The target is an HTH merR-type domain-containing protein from Curtobacterium: MDDVAAKAPHGIATVARSAGVSSRTLRHYEAVGLLPPTAIGDGGVRRYDGRALVRLQRILLLREQGLGLPAIRALLDEAPDDDAAVLATHVAWLERERDRLARQLAAVRTTVARLERGEALDPAGVFDGFAPLR

The starting binder is a 94-residue minibinder: SEKIKEVAELLKKKLAEIGKEAKEEMEKLEDVGDIRKKYRQTLPIMFLKGSNIMIKNGMSKAERAELQPIVDQAIENLLEIALKIIDERLEKQN

Modelled complex:
Amino acid sequence: MDDVAAKAPHGIATVARSAGVSSRTLRHYEAVGLLPPTAIGDGGVRRYDGRALVRLQRILLLREQGLGLPAIRALLDEAPDDDAAVLATHVAWLERERDRLARQLAAVRTTVARLERGEALDPAGVFDGFAPLR
Amino acid sequence: SEKIKEVAELLKKKLAEIGKEAKEEMEKLEDVGDIRKKYRQTLPIMFLKGSNIMIKNGMSKAERAELQPIVDQAIENLLEIALKIIDERLEKQN
Repeated sequence: MDDVAAKAPHGIATVARSAGVSSRTLRHYEAVGLLPPTAIGDGGVRRYDGRALVRLQRILLLREQGLGLPAIRALLDEAPDDDAAVLATHVAWLERERDRLARQLAAVRTTVARLERGEALDPAGVFDGFAPLR
Repeated sequence: SEKIKEVAELLKKKLAEIGKEAKEEMEKLEDVGDIRKKYRQTLPIMFLKGSNIMIKNGMSKAERAELQPIVDQAIENLLEIALKIIDERLEKQN
């Protein structure tokens, strides 16, 4: 194992497959300065270490929220230099989304039960947990 | 404490800047769907940037929880702004 592989063990094909994106997407992230590879190995293969995987994880989370790449880059570049603390803020955001979905699920379950009993629906409860401005 | 009060004011200022920029961007959009999308994209920005500001300024976990309502209020203010702009667009379509 050469020094590059020891420092950055994950090749672009493995990272892309694991992340559910194309290698072209990862090369695009490199080209726009969003996700530089940790190293370039033999044959010009982009390689990534654990910190790069954490950064990609954050990119994908923010893309799922609909942010464009410039906004994502700004958030990542302005973040504190403490990966664990920053990831904990993403955990907190995800927990809020999970709780919202749980309320939505409960509201839909209540609607099912009322429909099965022929009962009236209450607008105040029907939309609990639905995100504003869908 | 004095540090918490200073961070609270910094949070209010920075989040208001984000809200103002988002408002200006939404006002330029004609399509209600695009306005909704801009609103939704701004929420994680406010939440995460607010959290990052608190961490950069040395706030403990307990202090960040104490300051969180400031972030939550900024998010609520943005909802009111987005609803008003959407209502104006729908009135133009009538």

The site combines target helix residues, including Leu62, Leu75, Glu78, Thr89, His90, Trp93 and Arg96, with loops around Leu67, Pro80 and Leu133. The starting binder meets it with helix 2 and helix 3. All structures and binding outcomes here come from computation, not experiment. Each design mutates the parent sequence, the best binder so far, and its mutations are carried forward only where stated.

## Design 1

p.Phe47Tyr/p.Lys49Glu changes helix 2, where Phe47 rests against target Ala92, Trp93 and Arg96 and Lys49 forms a salt bridge with target Glu78. The design ranks lower than the parent sequence. It cannot be placed reliably on the target. Repulsion from Glu78 or a poorly accommodated tyrosine hydroxyl could be responsible.

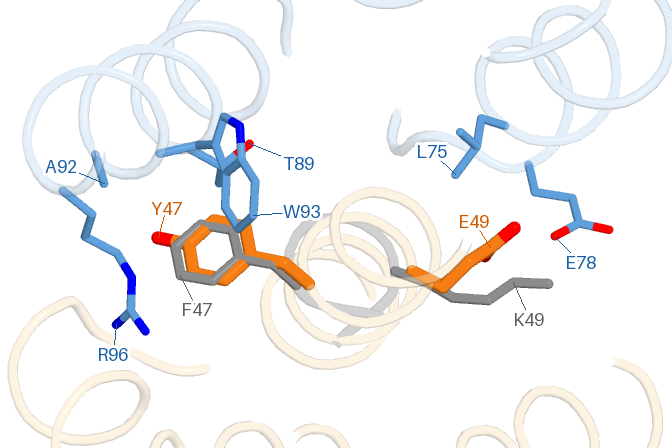
p.Phe47Tyr/p.Lys49Glu, with old side chains gray, new ones orange, and target residues including Glu78, Trp93 and Arg96 blue. Throughout, dashed lines are the polar contacts of just the one model drawn; the discussion ignores those that don't recur across predictions.

## Design 2

p.Phe47His/p.Lys49Ser replaces the same ring beside target Trp93 and the same partner of target Glu78. Predicted affinity falls. The binding geometry is again uncertain, so the mutations cannot be separated, though histidine may be too polar to stand in for phenylalanine.

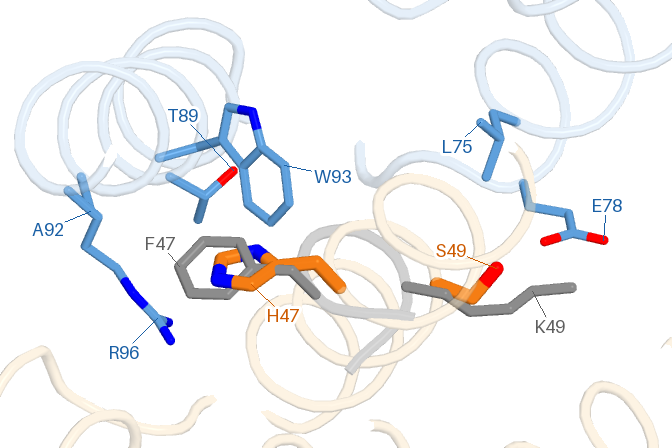
p.Phe47His/p.Lys49Ser near target Glu78, Ala92, Trp93 and Arg96.

## Design 3

p.Leu48Ala/p.Leu79Phe shortens a helix 2 leucine touching target Thr89 and His90, and enlarges a helix 3 leucine touching target Pro132 and Leu133. The pair comes out far behind in the prediction. No dependable complex emerges; lost packing at 48 and crowding at 79 are both plausible causes.

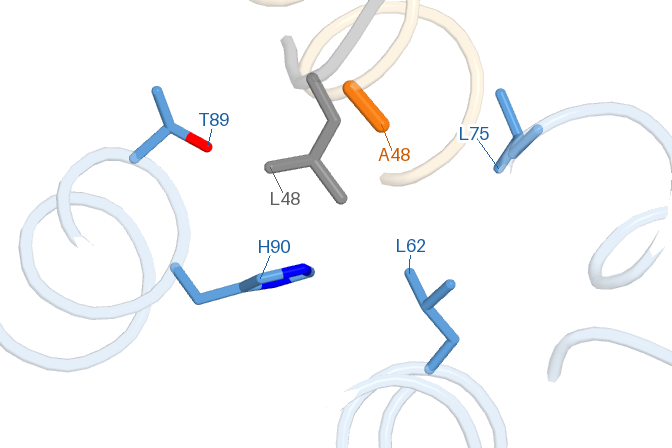
p.Leu48Ala with target Leu62, Leu75, Thr89 and His90.

## Design 4

In p.Arg36Lys, the outgoing helix 2 arginine lies against target Leu133. Predicted affinity is essentially unchanged. Lysine keeps that contact, probably because it offers a similar aliphatic stem, and binder Lys49 now touches target Leu75. The starting binder remains the parent sequence.

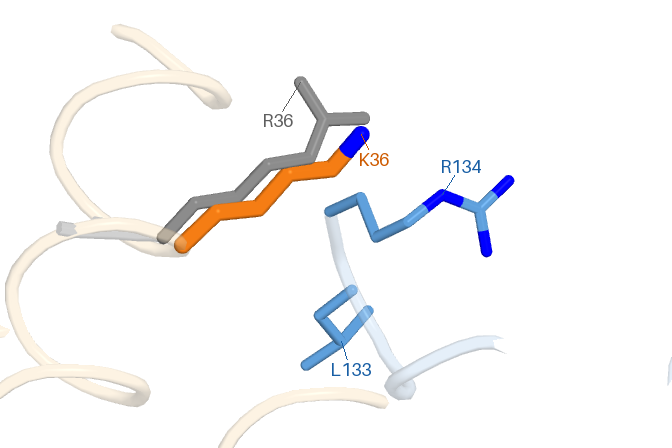
p.Arg36Lys beside target Leu133 and Arg134.

## Design 5

p.Leu48Phe puts an aromatic ring where leucine contacts target Thr89 and His90. The modelled interface improves, and this becomes the parent sequence. Phe48 keeps those neighbours and also reaches target Leu62, Leu75 and Trp93. It appears to fill a largely hydrophobic pocket more completely, outweighing the loss of packing between binder Gln41 and target Gly66.

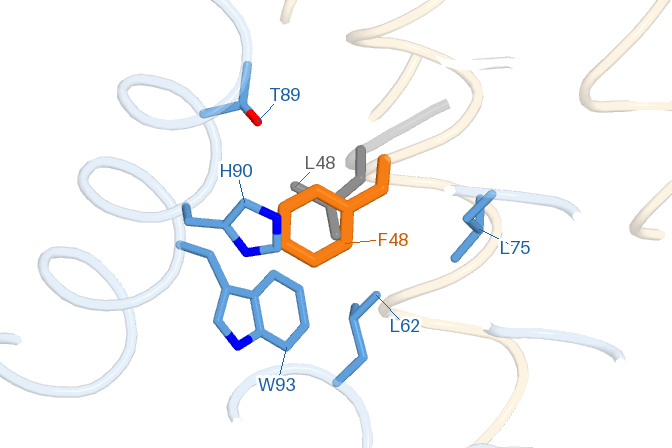
p.Leu48Phe among target Leu62, Leu75, Thr89, His90 and Trp93.

## Design 6

p.Ile45Met/p.Phe48Ile alters both the pocket ring and the helix 2 isoleucine that touches target Leu67. Together they are expected to hurt binding. Met45 contacts target Leu75 instead, while Ile48 loses target Leu62 and Trp93. An underfilled pocket is a likely cause, although the shift at 45 may contribute.

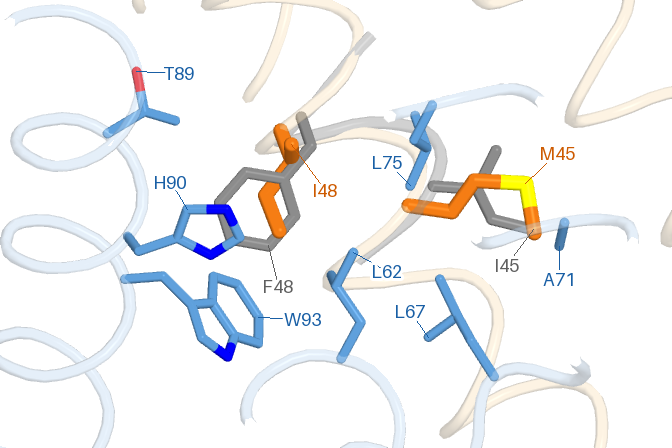
p.Ile45Met/p.Phe48Ile with target Leu62, Leu67, Leu75 and Trp93.

## Design 7

p.Leu83Lys introduces a charge on helix 3, where leucine meets target Leu133. The design ranks level with the parent sequence. Lys83 still touches Leu133, presumably through its methylene groups. Binder Arg36 and Arg40 gain hydrogen bonds to the target backbone at Arg134 and Leu133, respectively, with no evident net benefit.

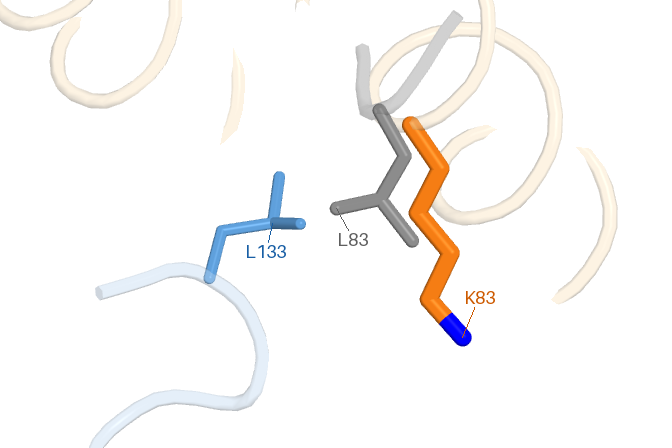
p.Leu83Lys next to target Leu133.

## Design 8

p.Lys49Ser/p.Leu79Glu replaces a lysine that touches target Leu75 and pairs with Glu78, plus the leucine against target Pro132 and Leu133. Predicted affinity rises, and both mutations join the parent sequence. Ser49 only grazes its target neighbours, and Glu79 retains just Pro132. These reduced contacts do not explain the gain, and neither mutation can be credited alone.

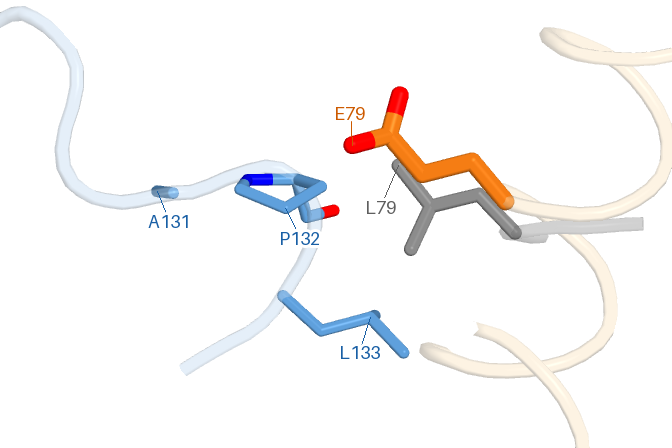
p.Leu79Glu beside target Ala131, Pro132 and Leu133.

## Design 9

p.Tyr39Phe/p.Phe48Ile removes the hydroxyl from a helix 2 tyrosine on target Leu133 and takes the ring out of the pocket. The modelled interface deteriorates. Phe39 preserves its contact, but Ile48 reaches only target Leu75 and Thr89, and binder Asn52 loses its hydrogen bond to the Leu75 backbone. As in design 6, poorer pocket filling is the likely cost.

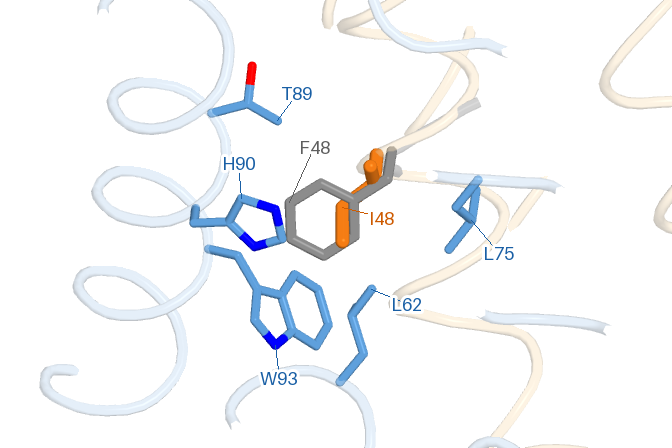
p.Phe48Ile among target Leu62, Leu75, Thr89, His90 and Trp93.

## Design 10

p.Phe48Ala/p.Glu79Leu cuts the pocket side chain to a methyl group and restores leucine where glutamate touches target Pro132. This design ranks far lower. Ala48 contacts only target Leu75, while Leu79 regains target Leu133. A mostly vacant pocket probably dominates, though the reversal at 79 may also matter.

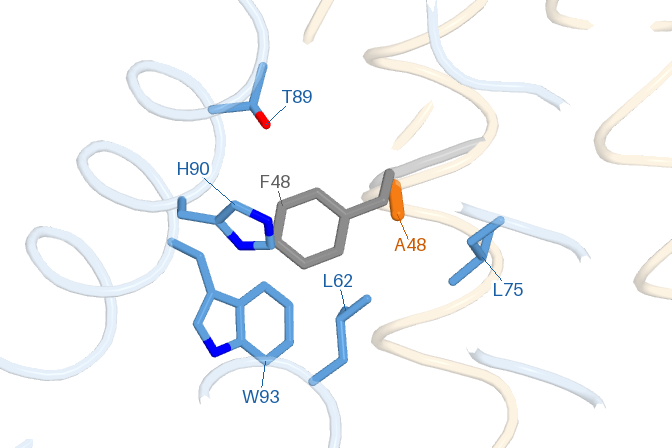
p.Phe48Ala with target Leu62, Leu75, Thr89, His90 and Trp93.

## Design 11

p.Pro44Val/p.Ile75Met changes a helix 2 proline lying against target Gln65, Leu67 and Trp93, and a helix 3 isoleucine with no consistent target contact. The pair comes out ahead in the prediction and is carried forward. Val44 keeps the same neighbours, Met75 reaches target Trp93, and binder Ser51 gains a hydrogen bond to target Thr89. Valine may steady the helix by restoring the backbone NH that proline lacks, and methionine may help cover the indole; their contributions are not separated.

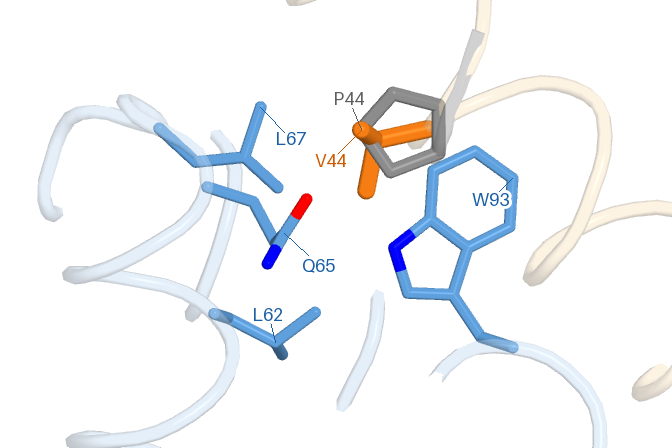
p.Pro44Val near target Leu62, Gln65, Leu67 and Trp93.

## Design 12

p.Val44Trp/p.Ser51Leu enlarges the valine beside target Gln65, Leu67 and Trp93, and the helix 2 serine bonded to target Thr89. Predicted affinity falls sharply. The binder no longer has a reliable placement. The added bulk may keep helix 2 from seating, and a leucine side chain cannot supply the serine's hydrogen bond.

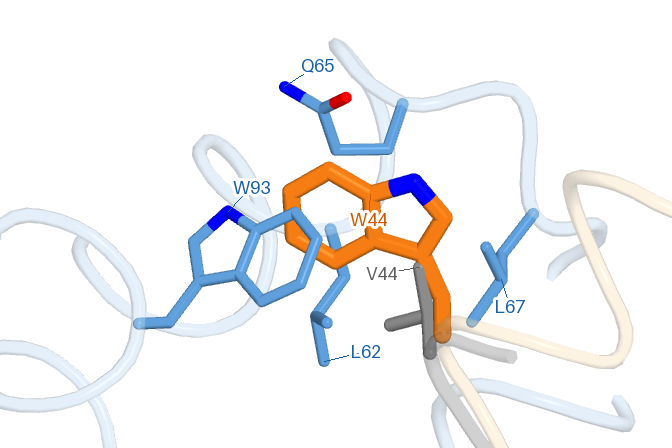
p.Val44Trp with target Leu62, Gln65, Leu67 and Trp93.

## Design 13

p.Lys12Leu replaces a helix 1 lysine that makes no lasting contact with the target. The ranking stays about the same. Leu12 does not engage the target either, which probably explains the tolerance. Binder Lys56 loses its hydrogen bond to the backbone of target Glu78 without an apparent penalty.

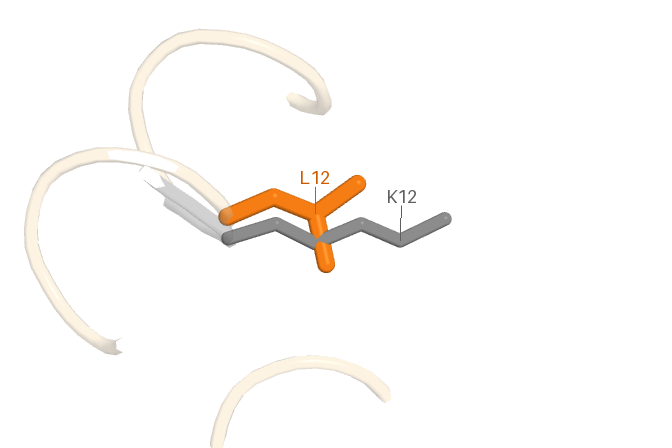
p.Lys12Leu, with no target residue near enough to show.

## Design 14

p.Phe47Ser/p.Gln68Asp removes the ring covering target Thr89, Ala92, Trp93 and Arg96, and changes a helix 3 glutamine that just brushes Arg96. The design comes out behind in the prediction. Ser47 retains only Trp93, and Asp68 has no stable target partner. Binder Ser51 loses its hydrogen bond to Thr89, and binder Asp72 its salt bridge to Arg96, suggesting that the ring may also support nearby polar contacts.

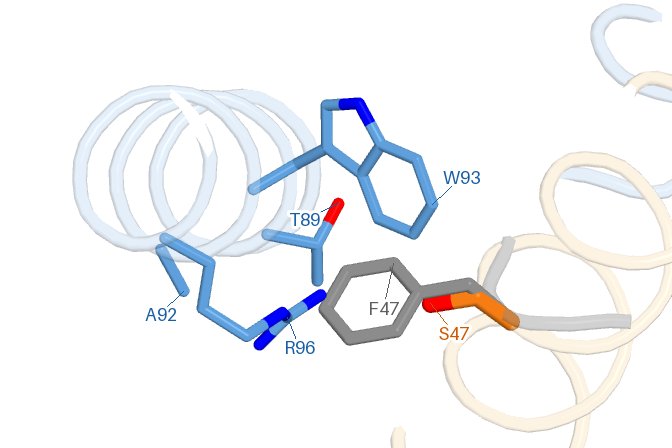
p.Phe47Ser facing target Thr89, Ala92, Trp93 and Arg96.

## Design 15

p.Phe47Leu/p.Lys56Tyr replaces that same ring and the helix 2 lysine bonded to the backbone of target Glu78. The modelled interface deteriorates markedly. Leu47 touches target Thr89 and Trp93 but misses Ala92 and Arg96, Tyr56 makes no sustained contact, and binder Asp72 again loses its salt bridge. Losses at separate points along helix 2 may add up to the large drop.

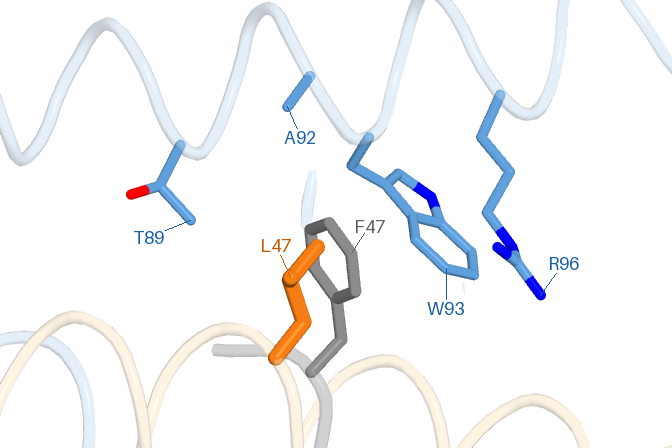
p.Phe47Leu beside target Thr89, Ala92, Trp93 and Arg96.

## Design 16

p.Phe48Thr puts a small polar residue in place of the ring contacting target Leu62, Leu75, Thr89, His90 and Trp93. The mutation is expected to hurt binding. Thr48 keeps only Leu75, and binder Ser51 loses its hydrogen bond to Thr89. New contacts elsewhere, including a hydrogen bond from binder Ser49 to target Glu78, apparently cannot compensate. As a lone mutation, this supports the inference that the pocket favors a large hydrophobic occupant.

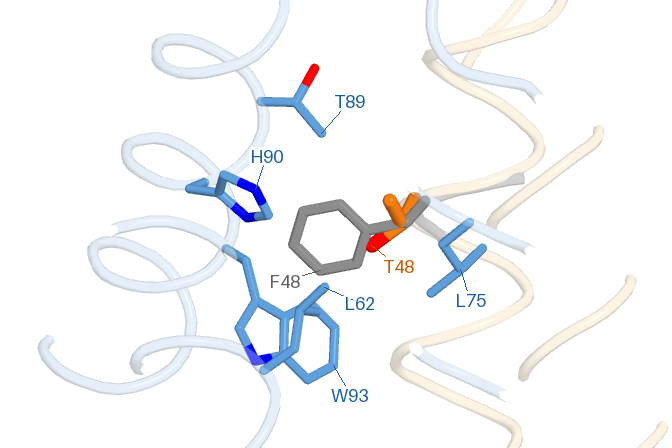
p.Phe48Thr among target Leu62, Leu75, Thr89, His90 and Trp93.

## Design 17

p.Arg40Leu/p.Val44Tyr changes a helix 2 arginine that currently lacks a persistent target contact, and the valine against target Gln65, Leu67 and Trp93. The result ranks lower than the parent sequence. Yet Leu40 reaches target Arg134, and Tyr44 adds target Leu62 and a hydrogen bond to His90. The contacts alone do not explain the loss; strain from a large ring at 44 would fit both this result and design 12.

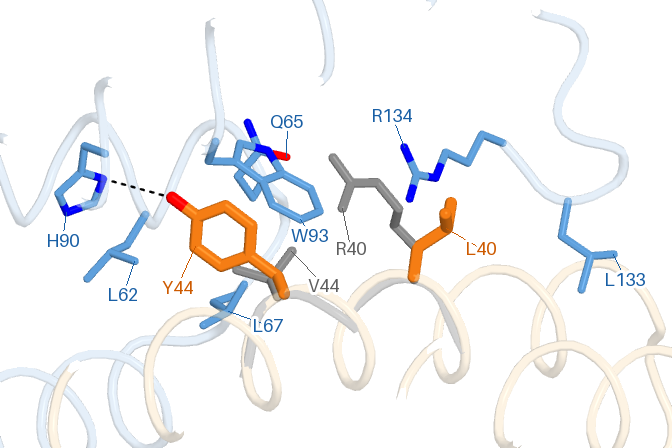
p.Arg40Leu/p.Val44Tyr with target Leu62, Leu67, His90, Trp93 and Arg134.

## Design 18

p.Leu83Tyr places a ring where the helix 3 leucine touches target Leu133. Predicted affinity holds about steady, and the parent sequence is kept. Tyr83 maintains the contact, while binder Tyr39 gains one with target Pro132. Since leucine, lysine and tyrosine fare alike, position 83 is probably partly exposed and loosely constrained.

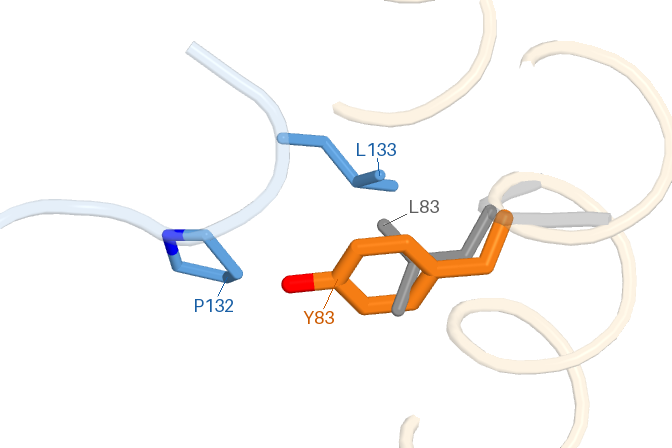
p.Leu83Tyr beside target Pro132 and Leu133.

## What the target favors

The highest-ranked sequence is design 11: SEKIKEVAELLKKKLAEIGKEAKEEMEKLEDVGDIRKKYRQTLVIMFFSGSNIMIKNGMSKAERAELQPIVDQAMENLEEIALKIIDERLEKQN

It carries p.Pro44Val/p.Leu48Phe/p.Lys49Ser/p.Ile75Met/p.Leu79Glu, ranks far higher than the start, and has a confidently predicted interface.

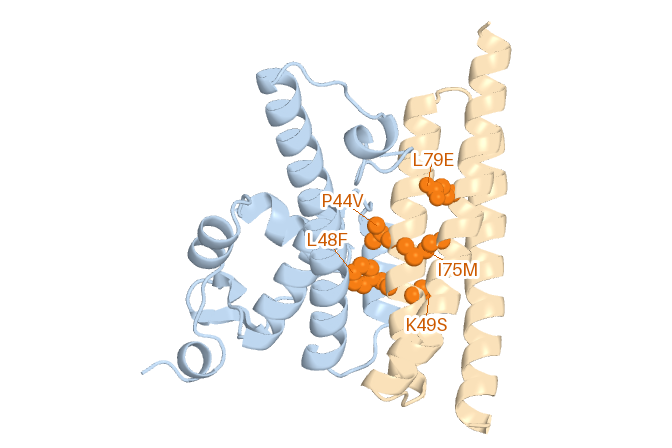
The whole final complex, with the target pale blue, the binder pale orange, and side chains that differ from the start as orange spheres.

The predictions favor a binder built around adjacent phenylalanines on helix 2. Phe48 fills the pocket formed by target Leu62, Leu75, Thr89, His90 and Trp93, and has the clearest support from single mutations. Phe47 covers target Thr89, Ala92, Trp93 and Arg96; every design replacing it ranks lower, though each carries a second mutation. Compact Val44 and flexible Met75, favored as a pair, extend the hydrophobic packing around target Trp93.

Polar contacts border this core in the final model. Binder Ser51 hydrogen-bonds to target Thr89, and binder Gln41, Asn52 and Lys56 bond to the target backbone. Salt bridges join binder Asp72 to target Arg96 and binder Lys14 to target Glu78. Binder Ser49 and Glu79 are favored together for unclear reasons, while positions 36 and 83 tolerate the replacements tried beside target Leu133.

The predictions argue against smaller residues at 48, replacing Phe47, and probably bulky aromatics at 44. They appear to reward a close fit in the hydrophobic core more than extra contacts at its edge.